# Changing a minibinder against a VRR-NUC domain-containing protein

A lone tryptophan marks this site on a VRR-NUC domain-containing protein. It lies in a loop between a short strand and a helix rich in leucine and alanine. The binder is a 70-residue miniprotein. Every structure and binding effect described here comes from computation, not measurement.

Target sequence: MTRMSESELREYRRRHPHLFPEPPAPAPAPAPSAGLPASATNGYASEADFQDAVVRALVERGWTVWQMYRGSQRGGSVWATKGIPDLFAFRAPGLLLWLELKQPGNRPSPAQLERHEELRRAGLPITVAWTLEQVLLAARALSLLVPDEVSP

Starting binder: VFFYFNFKNPELFEAVSKFVRALEQNPGDEGTVRPPLDDVVDVADDDDEGLVIFLIYLFNVVLRRRRRRQ

Modelled complex:
């Protein structure tokens, strides 16, 4: 039977030490691995178009999505913490996900990375994504934390 | 638990997608389930630590929830 125990996790850590480094200080983002190269495409002409598609896809799948910079401009308010991720998504029963969206070739700014570290330290889910499929994968993975209802 | 998903390379994304899909499906027989975690571990690097830890945690949550008397 395949079960992941504390012993099995310790075994994986021992065989793959590069995957379980010493707990670092909240390190600056690894700039060299900043996502997809500029030559790749995610199918969207702009980051704004990408974000619109992400919001639409998450809403269709039962998530409520707040757009921290764009979606709530009732009077053009700009009083936001510098570097706040683009989206905050959540759904019953208490699942949540912060999302930083980037077109290929772009990476989070230093301010955005500081916010990501704050979220990580607090144990809050944060995803940096360059494609819609990456966003949906994160949402699906988080949804697996919730027990299924009784079903056939 | 550290939830930092950064899908910086296609091999990592594909490996994680396969892993999540396997957990979403109803495998039928717990005794023959082989989680594809090794595929993820093989392509992950130091920056993917949080993702790997989350996937290990996720697997254990799903497995305990689907445990049946055998």

Each step makes one or more changes to the incumbent, the best binder so far, and is compared with it.

## Glu24→Asp + Asp38→Tyr

What follows from Glu24→Asp + Asp38→Tyr? The binder's Glu24 forms a salt bridge with target Arg140 and packs against it and Leu144, while Asp38 hydrogen-bonds to target Tyr12.

Predicted affinity is about the same, and the incumbent stays. The shorter Asp24 keeps only the salt bridge, and Tyr38 finds no lasting partner. Added packing by binder Phe5 and Phe54 may offset the losses.

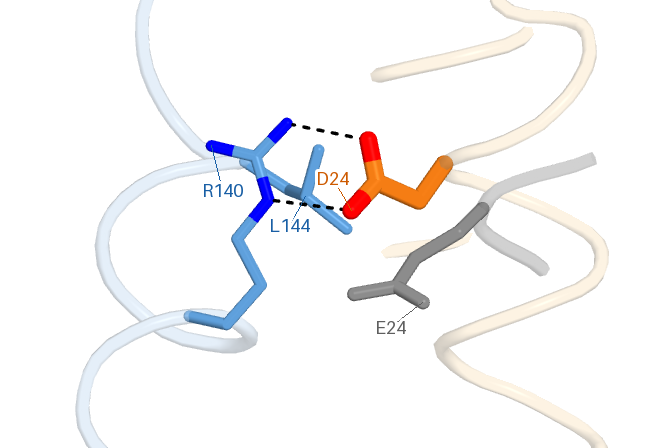
Glu24→Asp beside Arg140 and Leu144, with the old side chain gray, the new one orange and target residues blue. Each close-up shows one of several predicted models, with close polar atoms joined by dashes; the text counts only contacts that most of the models share.

## Glu49→Pro + Phe54→Leu

How does the third helix take Glu49→Pro + Phe54→Leu? Glu49 rests on target Phe20 and Pro21, and Phe54 on Ala141 and Leu142.

The pair comes out far behind in the prediction and is dropped. No reliable pose emerges. Proline may disturb the helix, or leucine may underfill a hydrophobic patch, but the two effects cannot be separated.

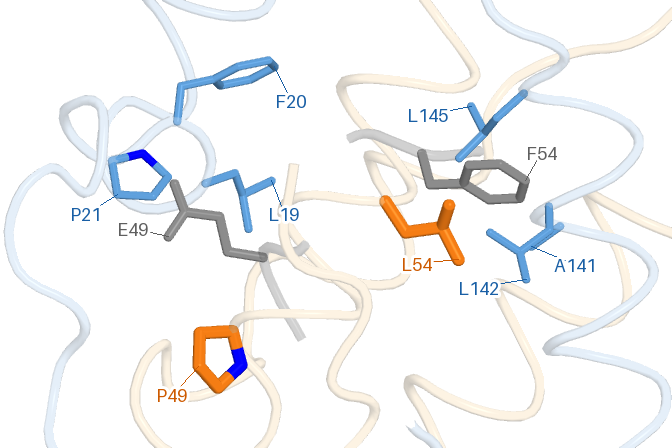
Glu49→Pro + Phe54→Leu, with target Leu19, Phe20, Pro21, Ala141, Leu142 and Leu145.

## Phe2→Gly

What does Phe2→Gly do? This ring, in the binder's opening loop, only grazes target Arg120.

The change is predicted to strengthen binding and enters the incumbent. Gly2 just brushes Arg120 and Gly123, so contacts do not explain the gain. Shedding a poorly buried ring or freeing the backbone might.

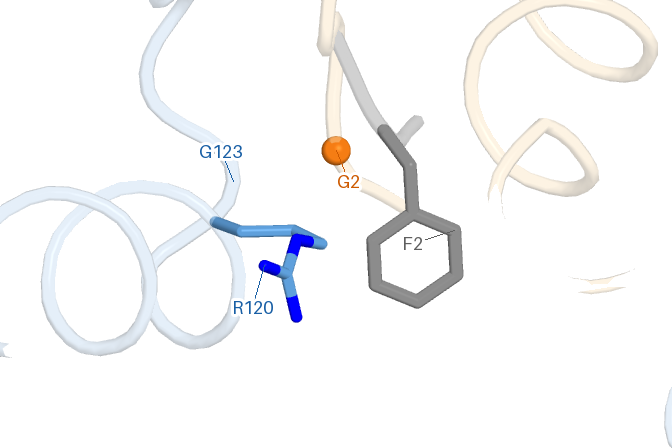
Phe2→Gly near target Arg120 and Gly123.

## Phe3→Pro + Lys8→Ala

And Phe3→Pro + Lys8→Ala? Phe3 packs against target Pro125 and shares a backbone hydrogen bond with Ile126. Lys8 lies against Ser33 and the site's tryptophan, Trp130.

Predicted affinity is much higher, and both changes are kept. Pro3 preserves the old contacts, and Ala8 nestles against Gly35 and Trp130. New hydrogen bonds join binder Tyr4 to target His116 and the Phe5 backbone to Thr127, while binder Arg69 pairs with Asp148. Proline's rigidity and alanine's small size may help seat the loop along the target strand, though neither earns the credit alone.

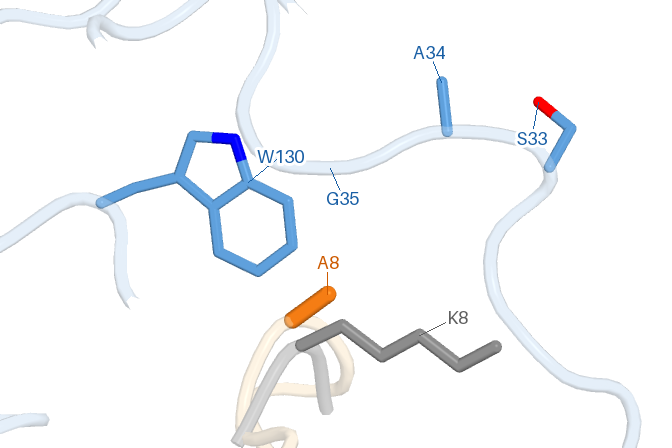
Lys8→Ala with target Ser33, Ala34, Gly35 and Trp130.

## Pro3→Tyr + Val61→Leu

Where does Pro3→Tyr + Val61→Leu lead? Pro3 touches target Pro125 and Ile126, and Val61 packs on Leu145.

This step is computed to be unfavorable and is discarded. Both new residues keep those partners, but the pose shifts. Despite some fresh contacts, hydrogen bonds from binder Gly2 to Arg120 and Tyr4 to His116 disappear, perhaps because the loop is less constrained without proline.

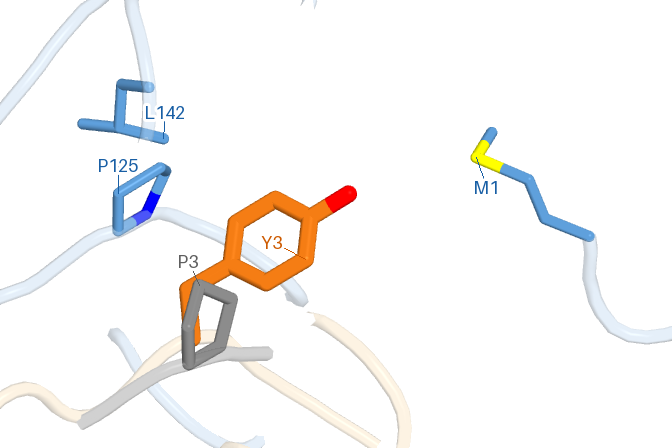
Pro3→Tyr with target Met1, Pro125 and Leu142.

## Val1→Gly + Pro36→Leu

What comes of Val1→Gly + Pro36→Leu? Val1 skims target Arg120 and Gly123, and Pro36, in the second helix, has no stable target contact.

The pair comes out ahead in the prediction and becomes the incumbent. Gly1 hardly touches Arg120, and Leu36 gains no partner. Binder Ile53 now packs on Phe20 and Arg65 on Pro147, while Asn6 and Val61 lose packing. The benefit seems indirect, possibly through a more regular helix.

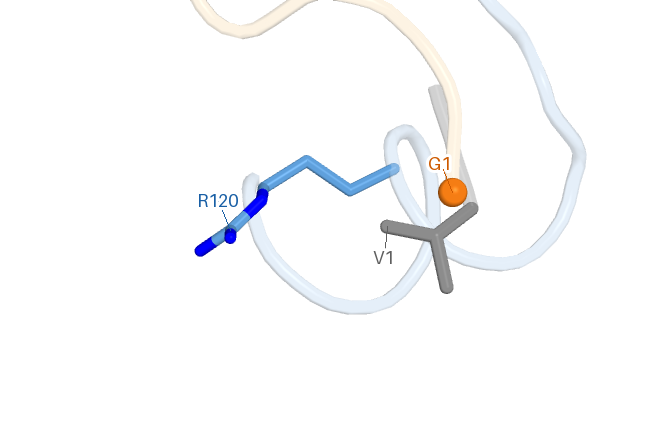
Val1→Gly near target Arg120.

## Ala8→Gly

What happens with Ala8→Gly? The alanine's methyl group sits against target Gly35 and Trp130.

The change is predicted to be harmless but brings no gain, so alanine stays. Gly8 scarcely reaches either residue. Binder Phe5 loses contacts with Leu97 and Thr127 but gains Ala141, and Phe7 adds a backbone hydrogen bond to Val128, which may compensate.

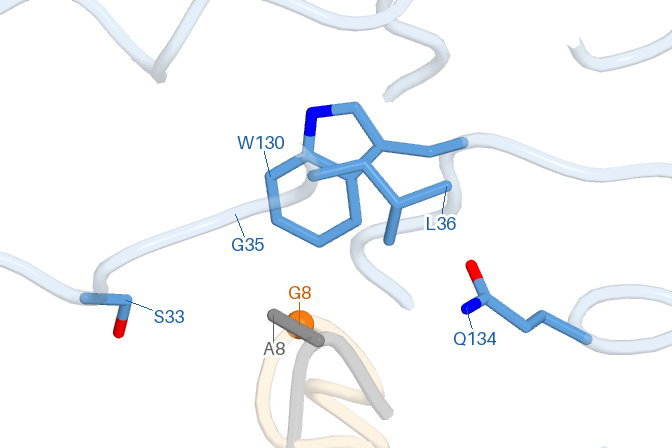
Ala8→Gly with target Ser33, Gly35, Leu36, Trp130 and Gln134.

## Glu24→Pro

How does Glu24→Pro fare? The glutamate pairs with target Arg140 and leans on Leu144.

Predicted binding barely moves, and the incumbent stands. Pro24 still packs on Leu144 but cannot form a salt bridge, suggesting that this charge pair contributes little.

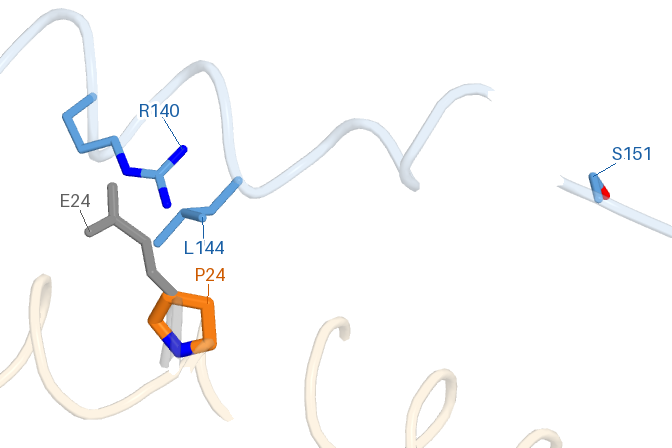
Glu24→Pro with target Arg140, Leu144 and Ser151.

## Asp42→Leu + Tyr57→Leu

What is the effect of Asp42→Leu + Tyr57→Leu? Asp42 grazes target His16, while Tyr57 packs against Thr2, Arg3 and Leu145.

The prediction is roughly level, so neither is adopted. Neither leucine holds a target contact, and binder Val41, Val52 and Ile53 lose packing on His16, Leu19 and Phe20. These contacts near the target's N-terminus may be peripheral.

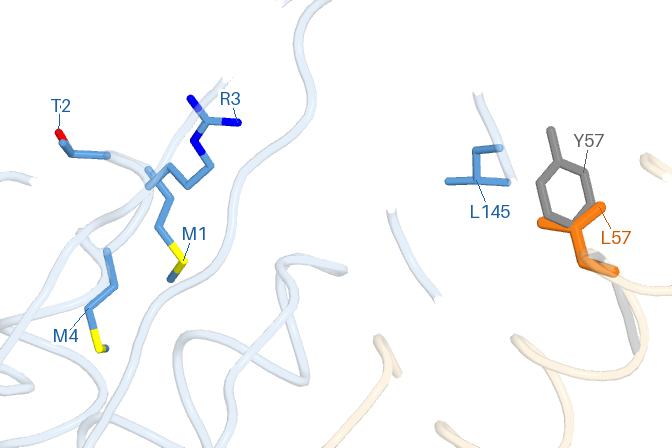
Tyr57→Leu with target Met1 through Met4 and Leu145.

## Phe7→Met

What about Phe7→Met? Phe7 packs on target Gln134 and Leu137, and its backbone hydrogen-bonds to Gln134.

The change is predicted to weaken binding and is rejected. The flexible Met7 keeps the hydrogen bond and the Leu137 contact but stops packing on Gln134. Binder Tyr4 also loses its bond to His116, and Phe5 its contact with Leu97 and bond to Thr127. Loosening of the wider loop may be the cost.

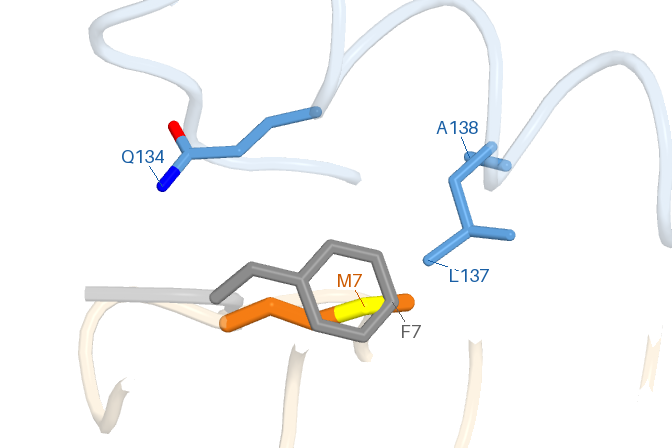
Phe7→Met with target Gln134, Leu137 and Ala138.

## Phe7→Leu + Val61→Leu

How does Phe7→Leu + Val61→Leu compare? Phe7 engages target Gln134 and Leu137, and Val61 now only brushes Thr2.

The pair is computed to be neutral and is not retained. Leu7 packs only on Leu137, and Leu61 reaches Leu145. Phe5 suffers the same losses as with methionine, so those alone cannot explain the earlier drop. The surviving Tyr4 bond to His116, or the added packing, may make the difference.

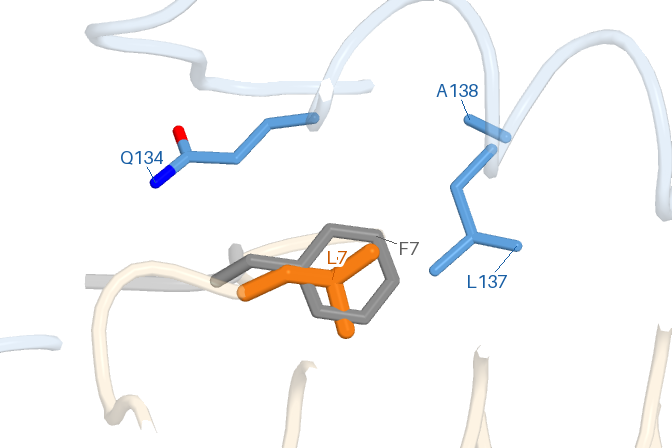
Phe7→Leu with target Gln134, Leu137 and Ala138.

## Val61→Thr + Arg65→Val

What does Val61→Thr + Arg65→Val bring? Val61 skims target Thr2. Arg65 hydrogen-bonds to the backbone of Leu144 and Leu145 and rests on Pro147.

Predicted affinity holds about steady, leaving the incumbent in place. Val65 loses its hold on the target, but Thr61 packs on Leu145 and binder Arg66 forms a salt bridge with Asp148. The arginine-rich tail seems able to trade one polar contact for another.

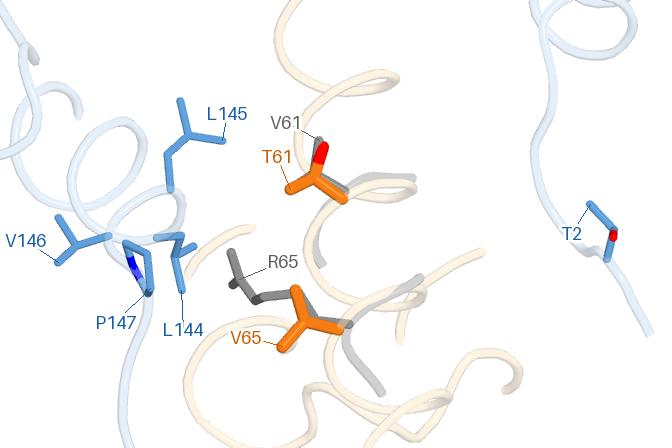
Val61→Thr + Arg65→Val with target Thr2 and Leu144 through Pro147.

## Asp42→Ala + Tyr57→Ser

What results from Asp42→Ala + Tyr57→Ser? Asp42 lightly touches target His16, and the Tyr57 ring lies against Thr2, Arg3 and Leu145.

The pair ties in the prediction and is set aside. Ala42 has no regular partner, and Ser57 just grazes Met4. As with the leucines, the ring appears dispensable.

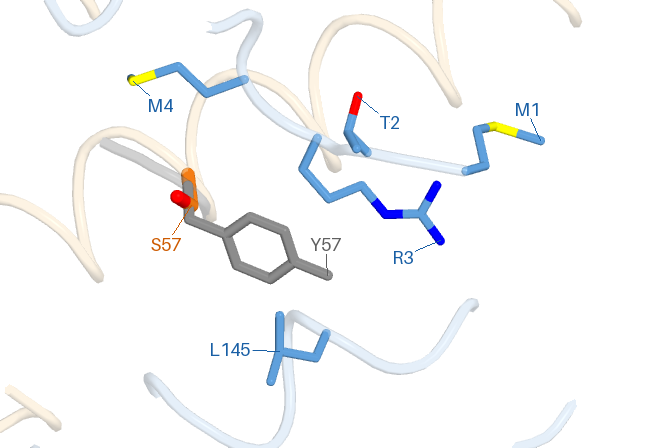
Tyr57→Ser with target Met1 through Met4 and Leu145.

## Ser17→Lys

What does Ser17→Lys do in the first helix? The serine barely reaches target Leu137.

Predicted affinity is essentially unchanged, and serine remains. Lys17 packs on Glu133 and Leu137 and forms a salt bridge with Glu133. Competition from water may limit that bridge's value, and packing on target Leu19 and Phe20 is lost elsewhere.

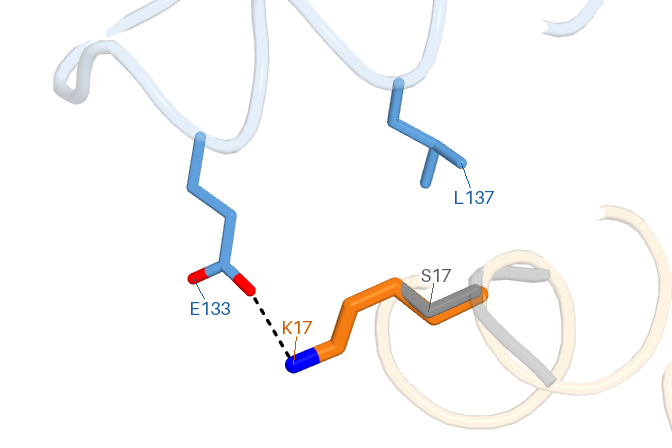
Ser17→Lys with target Glu133 and Leu137.

## Phe5→Asn + Val62→Tyr

How does Phe5→Asn + Val62→Tyr turn out? Phe5 packs among target Leu97, Thr127, Ala138 and Leu142, and its backbone hydrogen-bonds to Ile126, Thr127 and Val128. Val62 grazes Leu144.

The pair is predicted to be very harmful and is dropped. Asn5 still bonds to the strand but packs only on Thr127, and the Gly2 and Tyr4 hydrogen bonds vanish. Tyr62 packs on Leu144 and bonds to its backbone. A small polar amide vacating a hydrophobic pocket is the likelier cause, though it is not tested alone.

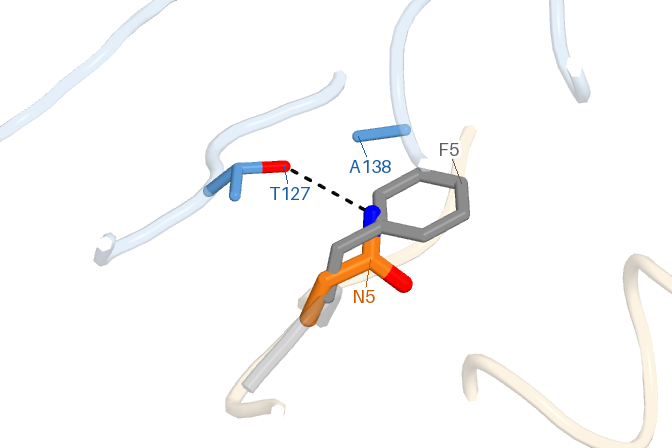
Phe5→Asn with target Thr127 and Ala138, the old binder overlaid on the new pose.

## Glu24→Lys

What follows from Glu24→Lys? Glu24 makes a salt bridge with target Arg140 and packs on Leu144.

The reversal is computed to make little difference, and glutamate stays. Lys24 keeps the Leu144 contact while bringing a like charge near Arg140. With aspartate and proline also tolerated, charge here seems unimportant, perhaps because the position is exposed.

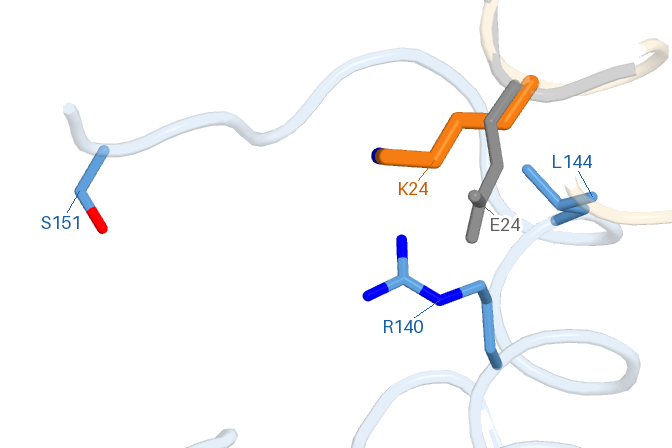
Glu24→Lys with target Arg140, Leu144 and Ser151.

## What does this target want from a binder?

The best design carries Val1→Gly + Phe2→Gly + Phe3→Pro + Lys8→Ala + Pro36→Leu. Its modelled interface is confident, and its predicted affinity is far higher than the starting binder's.

Final binder: GGPYFNFANPELFEAVSKFVRALEQNPGDEGTVRPLLDDVVDVADDDDEGLVIFLIYLFNVVLRRRRRRQ

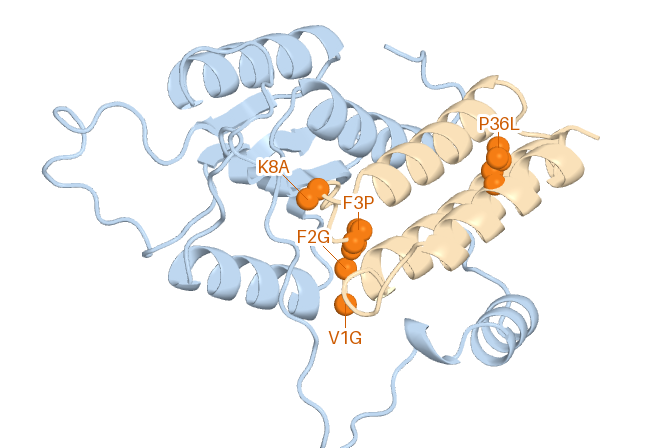
The final complex, with the target pale blue, the binder pale orange and side chains that differ from the start as orange spheres.

The predictions favor a loop whose backbone pairs with the target strand from Ile126 to Val128. They favor glycines at binder positions 1 and 2, proline at 3 and a small residue at 8 beside Trp130, although only Phe2→Gly shows a gain in isolation. Tyr4 bonds to target His116, Phe5 fills the pocket between Leu97, Ala138 and Leu142, and Phe7 covers Gln134 and Leu137.

Hydrophobic side chains at binder positions 13, 16, 20, 23, 54 and 58 cover the target helix from Leu137 to Leu145, though most go untested. Positions 17, 24, 42, 57 and 65 tolerate the substitutions tried, and the salt bridges at 17 and 24 show no clear predicted benefit.

The predictions argue against methionine at 7 and against the pairs Phe5→Asn + Val62→Tyr, Glu49→Pro + Phe54→Leu and Pro3→Tyr + Val61→Leu. Overall, they favor keeping the loop seated on the strand and the hydrophobic patch beside it covered.